Mutating a minibinder against a leucine-rich repeat protein

The target is a leucine-rich repeat domain-containing protein from a Flavobacteriales bacterium.

Target sequence: MNQLKEDLRVIIPDLKFREILKDKYGLVFDSNKTIAYQAIREIRELQISNSKISSLEGIEMFSSLELLNCADNLLTNLDVSQNFELEKLNCPNNKLKHLDISNNIKLQVLVCSSNDFKTLNVSCNHNLRSLYCEQHIEIQY

Starting minibinder sequence: MRERRLRRLFRRAVRRINREREELIREGKVREVSADEFWEMMLASEDEDGVYIVFDGRAFPFTFEDE

This is the structural model for those sequences.
Amino acid sequence: MNQLKEDLRVIIPDLKFREILKDKYGLVFDSNKTIAYQAIREIRELQISNSKISSLEGIEMFSSLELLNCADNLLTNLDVSQNFELEKLNCPNNKLKHLDISNNIKLQVLVCSSNDFKTLNVSCNHNLRSLYCEQHIEIQY
Amino acid sequence: MRERRLRRLFRRAVRRINREREELIREGKVREVSADEFWEMMLASEDEDGVYIVFDGRAFPFTFEDE
């Protein structure tokens, strides 16, 4: 058993992200804005839209995450490069200037409209079948 | 589902939309759909036999029969 990984604390600096995790998923954070990795390691789905979240820092530790709905937030960055199980991503109506999904090889559904990025590279996303984006985006495939 | 067929269909769909978007709209081969509506549709469907690409609310569905 990997004792080091089981003892990990996950820091989530964004207050609004912690609040919705507490209110919707019953997750309890300590005074240092941390939670035990074991509390989040099995979570497969996060529905955290419309929550005024400015940062999803800490999302990289949700290693079993298959579905992320972060629509209608205030994100300027979204790092899902460690979310290898991700199958469905809903991130429209944010302020993203880029989105790197090259490690999300299981991704099937992406909704990413109403952001600020100009290109989207989907060449690694061989399971992608449903894409909702803005007309002006250059899709690199 | 066959990943190779899906990827080929996806690439064809992107190329055709980029080349022929105004023609596809004129032929009535598009549906208007919001991001929220699209997301709910995709959550409800586990086994799709086609590709859906949406630009600014205009959905361009492509099926394996279009190959």

Every structure and binding outcome here is computed rather than measured.

Problem: Is the V54A mutant predicted to improve on the starting design?

Solution: Yes, by a large margin. In the binder's first strand, alanine pairs its backbone with target Leu131 and Cys133 and rests against Tyr132, just as valine does. Binder Arg21 gains a hydrogen bond to target Gln135, but the local contacts do not explain the jump. This mutant becomes the incumbent, the best design so far, on which further mutations are made.

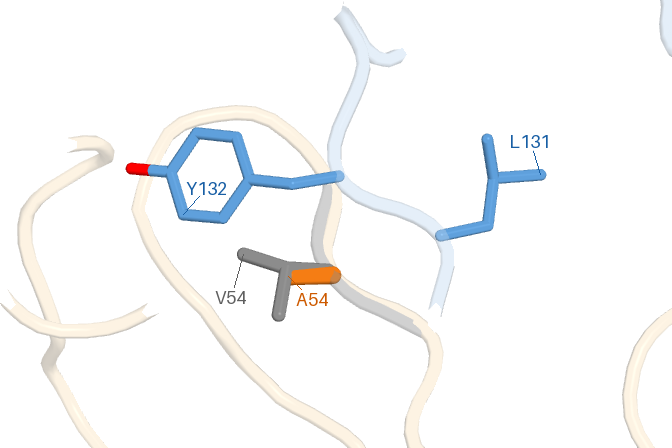
V54A beside target Leu131 and Tyr132, with the old side chain gray, the new one orange and target residues blue. Only one of the repeated predictions is pictured each time, with dashes for its possible hydrogen bonds; the discussion ignores those that don't recur across predictions.

Problem: Should R7N, V14I, A35P and A54V together be expected to gain binding?

Solution: No, predicted binding is neutral, and the incumbent stays. Binder Asn7 keeps target His126, Ile14 adds target Ile139, and Pro35 reaches target Pro92 but gives up a backbone hydrogen bond to Tyr132. Surprisingly, valine returns to position 54 at no net cost. The other mutations may compensate.

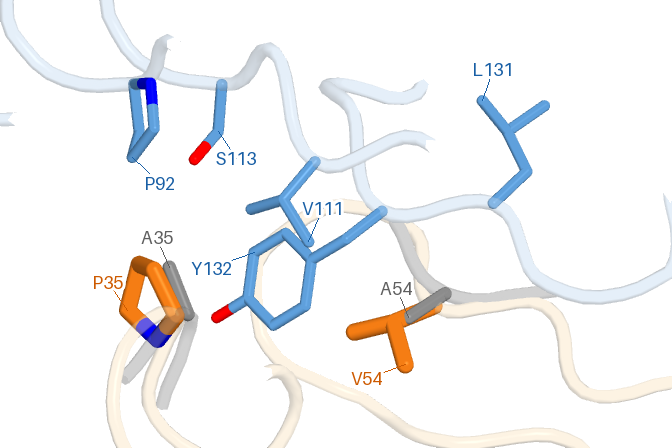
A54V and A35P with target Pro92, Leu131 and Tyr132.

Problem: Would A35P alone be predicted to bind better or worse than the incumbent?

Solution: Neither; about the same, so alanine stays. Proline in the binder's second helix still leans on target Tyr132 but, having no amide hydrogen, loses the backbone hydrogen bond to it. That bond appears dispensable.

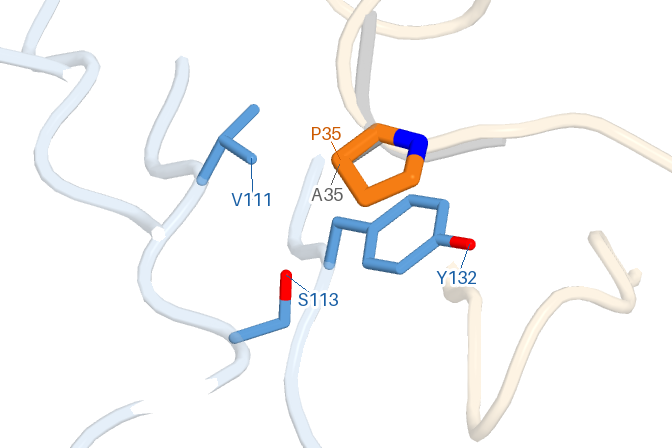
A35P near target Val111, Ser113 and Tyr132.

Problem: Do S34M, A35W, F38E and V51W give better predicted affinity than the incumbent has?

Solution: No, far poorer. The mutant cannot be placed reliably on the target, so its contacts are unknown. In the incumbent, binder Phe38 covers target Val111, Ser130, Leu131 and Tyr132. A charge on that largely nonpolar patch is plausibly costly, and the tryptophans may crowd target Tyr132 and Arg129, but no single mutation can be blamed.

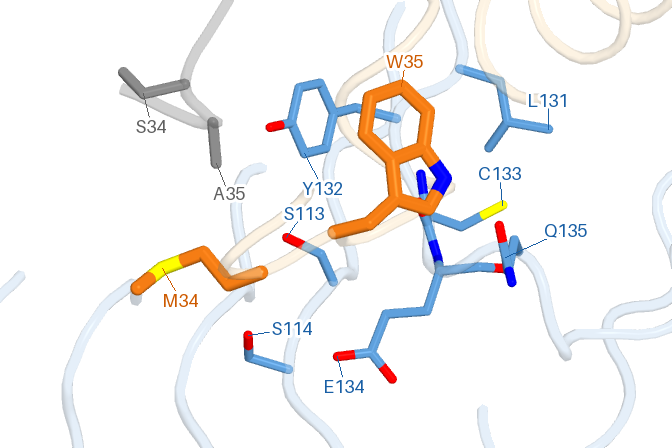
A35W and S34M, laid onto the earlier design's pose, near target Ser113, Tyr132 and Glu134.

Problem: Do F38V and M42G leave predicted binding unchanged?

Solution: No, it goes down sharply. Of the patch that binder Phe38 covers, valine reaches only target Tyr132. Binder Gly42 makes backbone hydrogen bonds to target Lys88 and Arg129 but loses methionine's packing against Val109 and Ser130. The second helix probably needs nonpolar bulk to fill the space above these target strands.

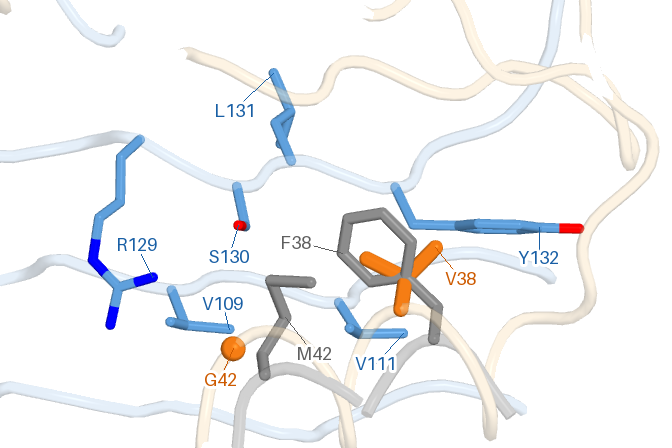
F38V and M42G over target Val109, Val111, Ser130 and Tyr132.

Problem: Is the mutant with R7Q and F55Y a predicted improvement?

Solution: No, it is on par and is set aside. Binder Gln7 adds a hydrogen bond to target His126. In the first strand, Tyr55 keeps phenylalanine's contacts with target Cys133, Gln135 and Ile139, losing Glu134. Either aromatic ring seems to serve in this setting.

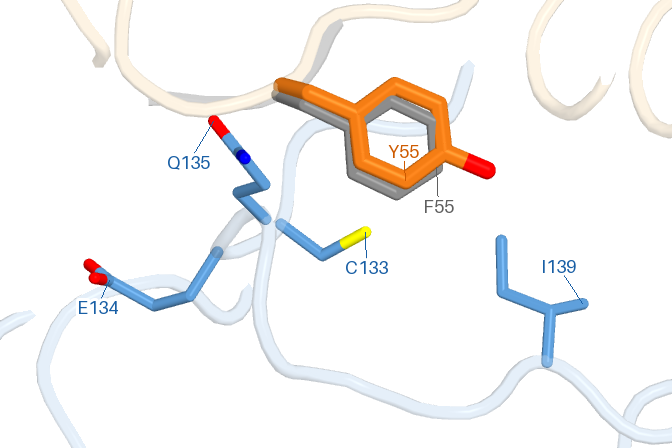
F55Y among target Cys133, Glu134, Gln135 and Ile139.

Problem: Should F10D be considered a gain-of-binding mutation in the predictions?

Solution: No, it loses heavily. Phe10, in the binder's first helix, nestles against target Val122, Leu128 and Leu131, whereas aspartate only grazes Tyr141. Binder Leu6 and Arg7 lose their packing too, and a new salt bridge from binder Asp47 to target Arg129 does not rescue the mutant. A short, charged side chain likely cannot settle on this greasy patch.

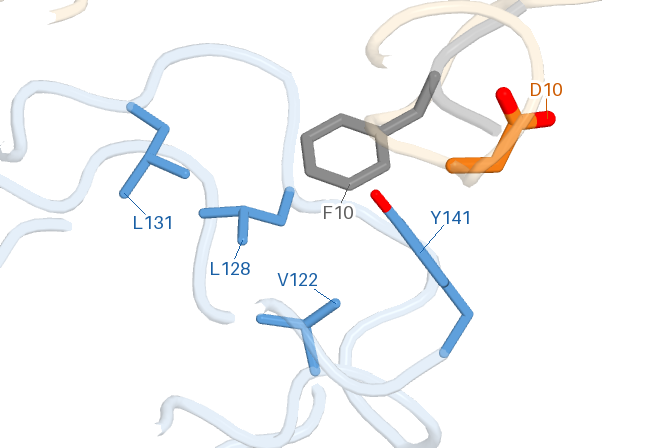
F10D with target Val122, Leu128, Leu131 and Tyr141.

Problem: Would the E3D mutant be expected to bind better or worse than the incumbent?

Solution: Neither; about the same, and it is not kept. Binder Glu3 lies against target His126, while the shorter aspartate merely brushes His126 and Asn127. This contact at the start of the first helix seems to contribute little.

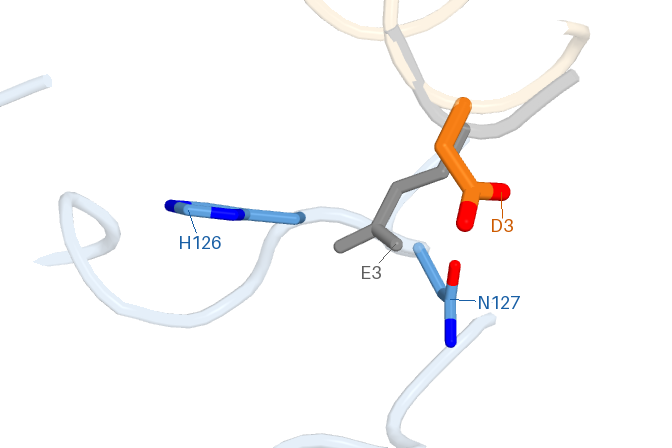
E3D near target His126 and Asn127.

Problem: Does A54T give better predicted affinity?

Solution: No, much poorer. Binder Thr54 keeps the backbone pairing with target Leu131 and Cys133 and the contact with Tyr132, so the contacts offer no explanation. Threonine branches near the backbone as valine does, and such branching may fit poorly here, although valine is tolerated alongside R7N, V14I and A35P.

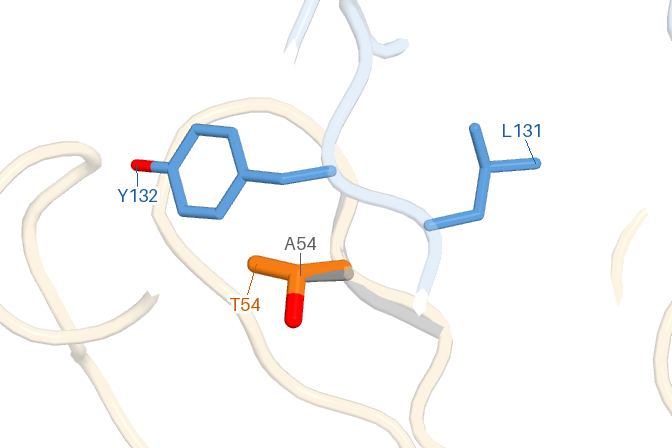
A54T beside target Leu131 and Tyr132.

Problem: Do E3A, R7H, W39F and F64E leave predicted binding unchanged?

Solution: No, it goes up, and all four enter the incumbent. Binder Ala3 and His7 still meet target His126. In the second helix, Phe39 holds tryptophan's place on target Leu67, Lys88, Asn90, Val109 and Val111, exchanging Leu89 for Asn69, so the smaller ring appears sufficient. Binder position 64 has no lasting target contact before or after. Credit belongs to the set.

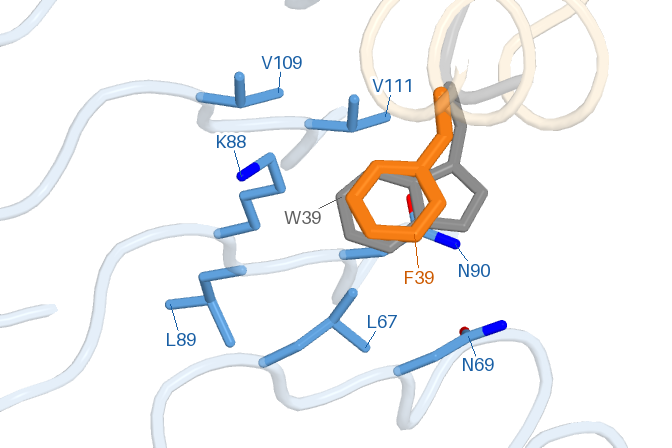
W39F against target Leu67, Asn69, Lys88, Asn90, Val109 and Val111.

Problem: Is the mutant with L6F, F10Y and F55Y predicted to improve on the incumbent?

Solution: No, it is a long step backward. Binder Phe6 moves onto target Leu128 and Leu131, while Tyr10 leaves target Leu128, Arg129 and Tyr141, keeping Leu131 and adding Ile139. Binder Tyr55 retains only target Gln135. Since F55Y is tolerated alongside R7Q, the larger first-helix residues may be displacing the binder, though neither is tested alone.

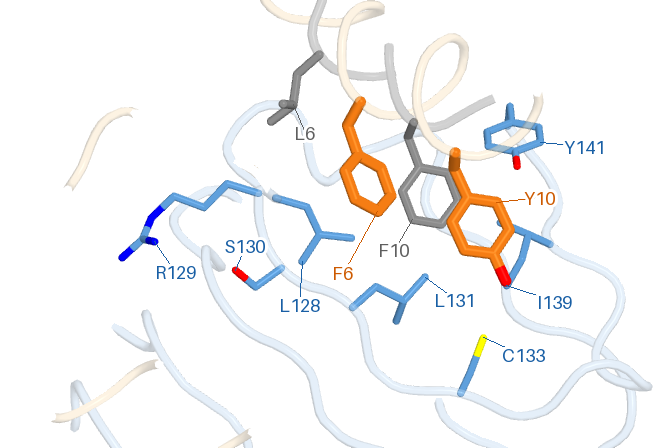
F10Y and L6F, with the old binder laid onto the new pose, near target Leu128, Leu131 and Ile139.

Problem: Should V51I with P61Y be expected to gain binding?

Solution: Yes, it gains predicted binding and becomes the incumbent. In the binder's first strand, the longer Ile51 presses against target Arg129, which valine only skims. Position 61, in the second strand, makes no persistent target contact either way, and binder Val14 regains target Tyr141. Either closer packing or an effect on the binder's own fold could be responsible.

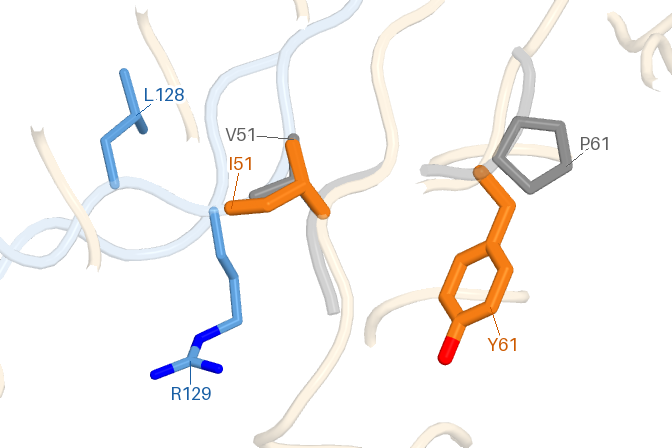
V51I and P61Y with target Leu128 and Arg129.

Problem: On this incumbent, would A35P be predicted to bind better or worse?

Solution: Neither; about the same again, and binder Ala35 stays. Both residues touch target Pro92 and Tyr132, and proline again forfeits the backbone hydrogen bond to Tyr132. A compact side chain seems to be enough.

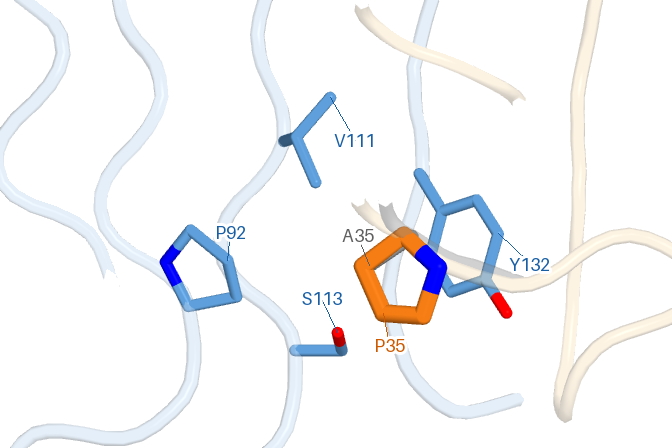
A35P beside target Pro92 and Tyr132.

Problem: Do S34T, I51V and R58Q give better predicted affinity than the incumbent has?

Solution: Yes, better, and all three are carried forward. Binder Thr34, in a loop, grazes target Tyr132 as serine does, and position 58 in the second strand still has no stable target contact. Binder Val51 now sits against target Arg129, so isoleucine is not required for that. These contacts leave the gain unexplained.

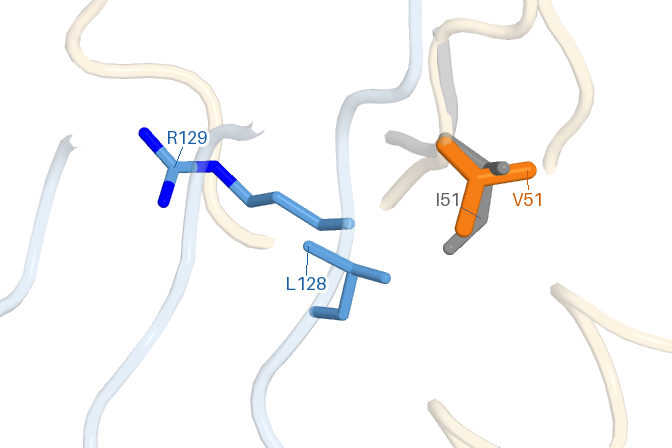
I51V beside target Leu128 and Arg129.

Problem: Does R15E leave predicted binding unchanged?

Solution: Yes, essentially unchanged, and the incumbent stands. Neither residue at this first-helix position engages the target consistently, which is probably why reversing the charge matters so little.

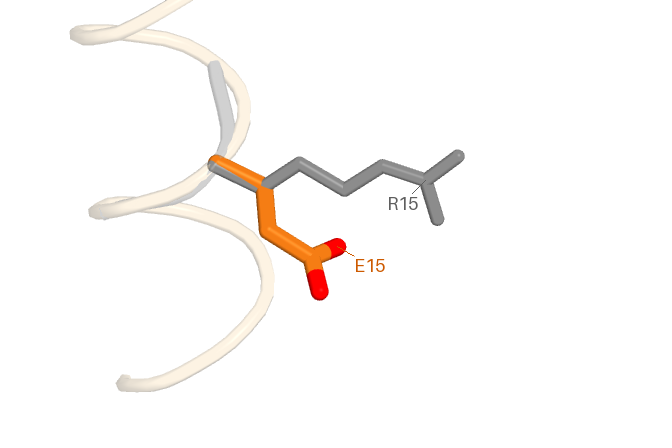
R15E, with no target residue close enough to be drawn.

Problem: Is the mutant with I17Y and I53V a predicted improvement?

Solution: No, it is a step backward. Before and after, binder position 17 only brushes target Gln135, and position 53 target Leu131. The harm may be indirect, since binder Phe10 loses its packing against target Arg129, as does binder Arg21 against target Gln135.

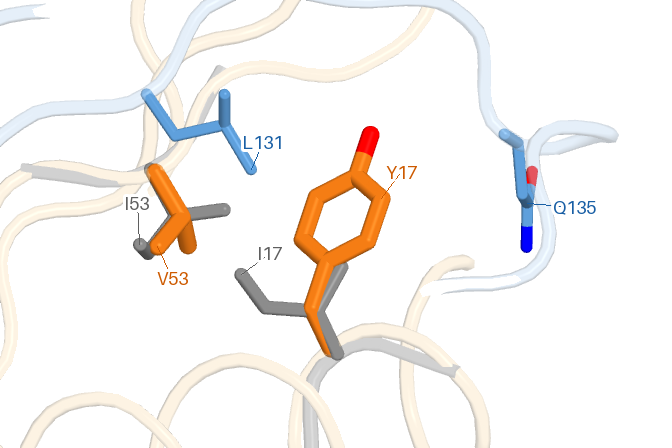
I17Y and I53V near target Leu131 and Gln135.

Problem: Should A35P with F55M be expected to gain binding?

Solution: No, predicted binding is neutral, and neither is kept. Binder Pro35 again keeps its packing without the hydrogen bond. Binder Met55 touches target Gln135 but lets go of Cys133 and Ile139, which suggests that an aromatic ring is not essential here.

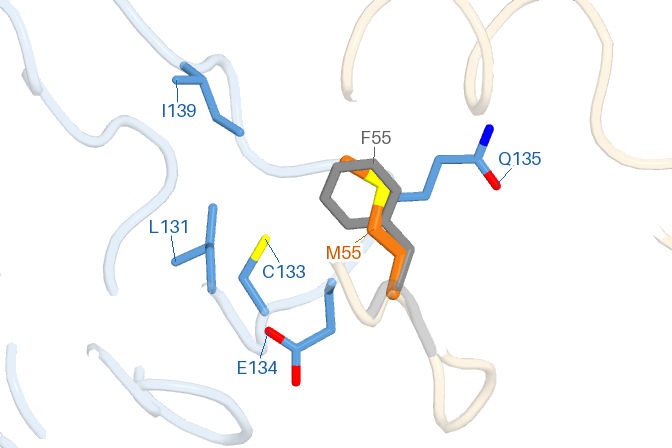
F55M near target Cys133, Gln135 and Ile139.

Problem: Would the mutant with F38V and F39Q be predicted to bind better or worse than the incumbent?

Solution: Far worse. Binder Val38 keeps only target Tyr132, and Gln39 only target Asn90, abandoning Leu67, Lys88, Val109 and Val111. Binder Met42 spreads onto target Val111, Leu131 and Tyr132 without making up the loss. Small or polar side chains seem unable to replace the paired rings.

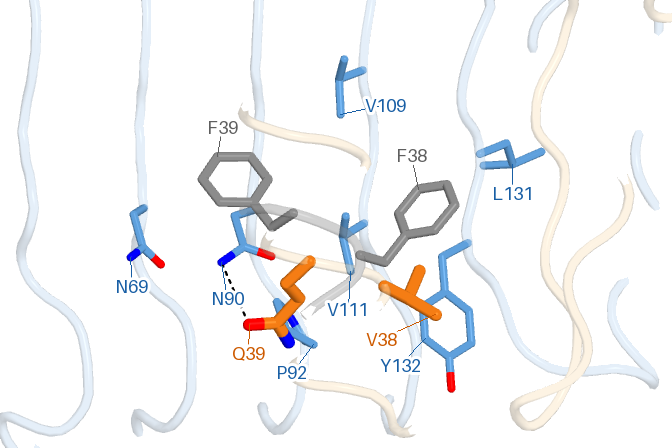
F39Q and F38V over target Asn90, Val109, Val111 and Tyr132.

Problem: Do R21W, V33L and F55R give better predicted affinity?

Solution: No, poorer. Binder Trp21 lacks arginine's hydrogen bond to target Gln135, and loop residue Leu33 keeps its backbone bond to target Tyr132 but loses the packing. Binder Arg55 bonds to the backbone of target Gln135 and Ile137 while leaving Cys133 and Ile139. The new polar contacts may not repay what the three mutations give up.

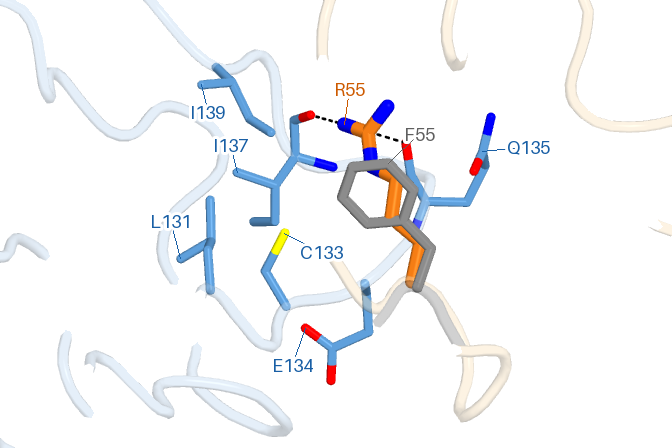
F55R with target Cys133, Gln135, Ile137 and Ile139.

The best design overall is the incumbent formed by S34T, I51V and R58Q. It differs from the start by E3A, R7H, S34T, W39F, V54A, R58Q, P61Y and F64E, and is predicted to bind far better, with a confidently modelled interface.

Final sequence: MRARRLHRLFRRAVRRINREREELIREGKVREVTADEFFEMMLASEDEDGVYIAFDGQAFYFTEEDE

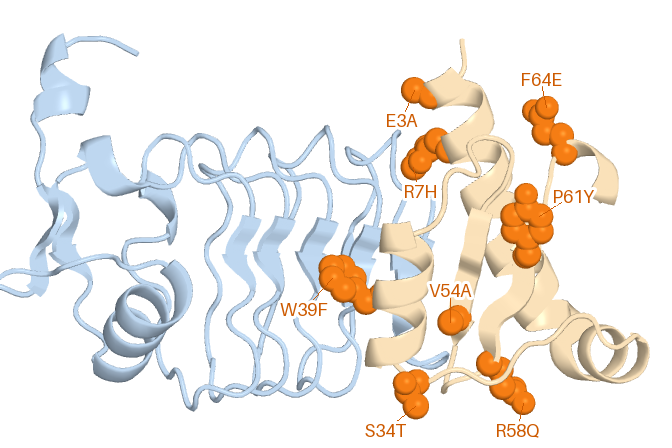
The final complex, target pale blue and binder pale orange, with side chains that differ from the start as orange spheres.

What, then, does this target want? The predictions favor a binder strand whose backbone, at positions 52, 54 and 56, pairs with target Arg129, Leu131 and Cys133, preferably with alanine at 54. They favor large nonpolar side chains on the helices: binder Phe10 against target Leu128 and Leu131, Phe38 against target Val111 and Tyr132, and an aromatic residue at 39, with Met42, over the patch around target Val109. Binder position 55 takes phenylalanine, or in some settings tyrosine or methionine, while binder Asn18 and Arg21 supply hydrogen bonds to target Gln135.

Binder positions 3, 7 and 15 appear forgiving, and 35 accepts alanine or proline. The predictions disfavor aspartate at 10 and threonine at 54, along with combinations that shrink or add polarity to 38, 39 and 42, enlarge 6 and 10 together, or include arginine at 55.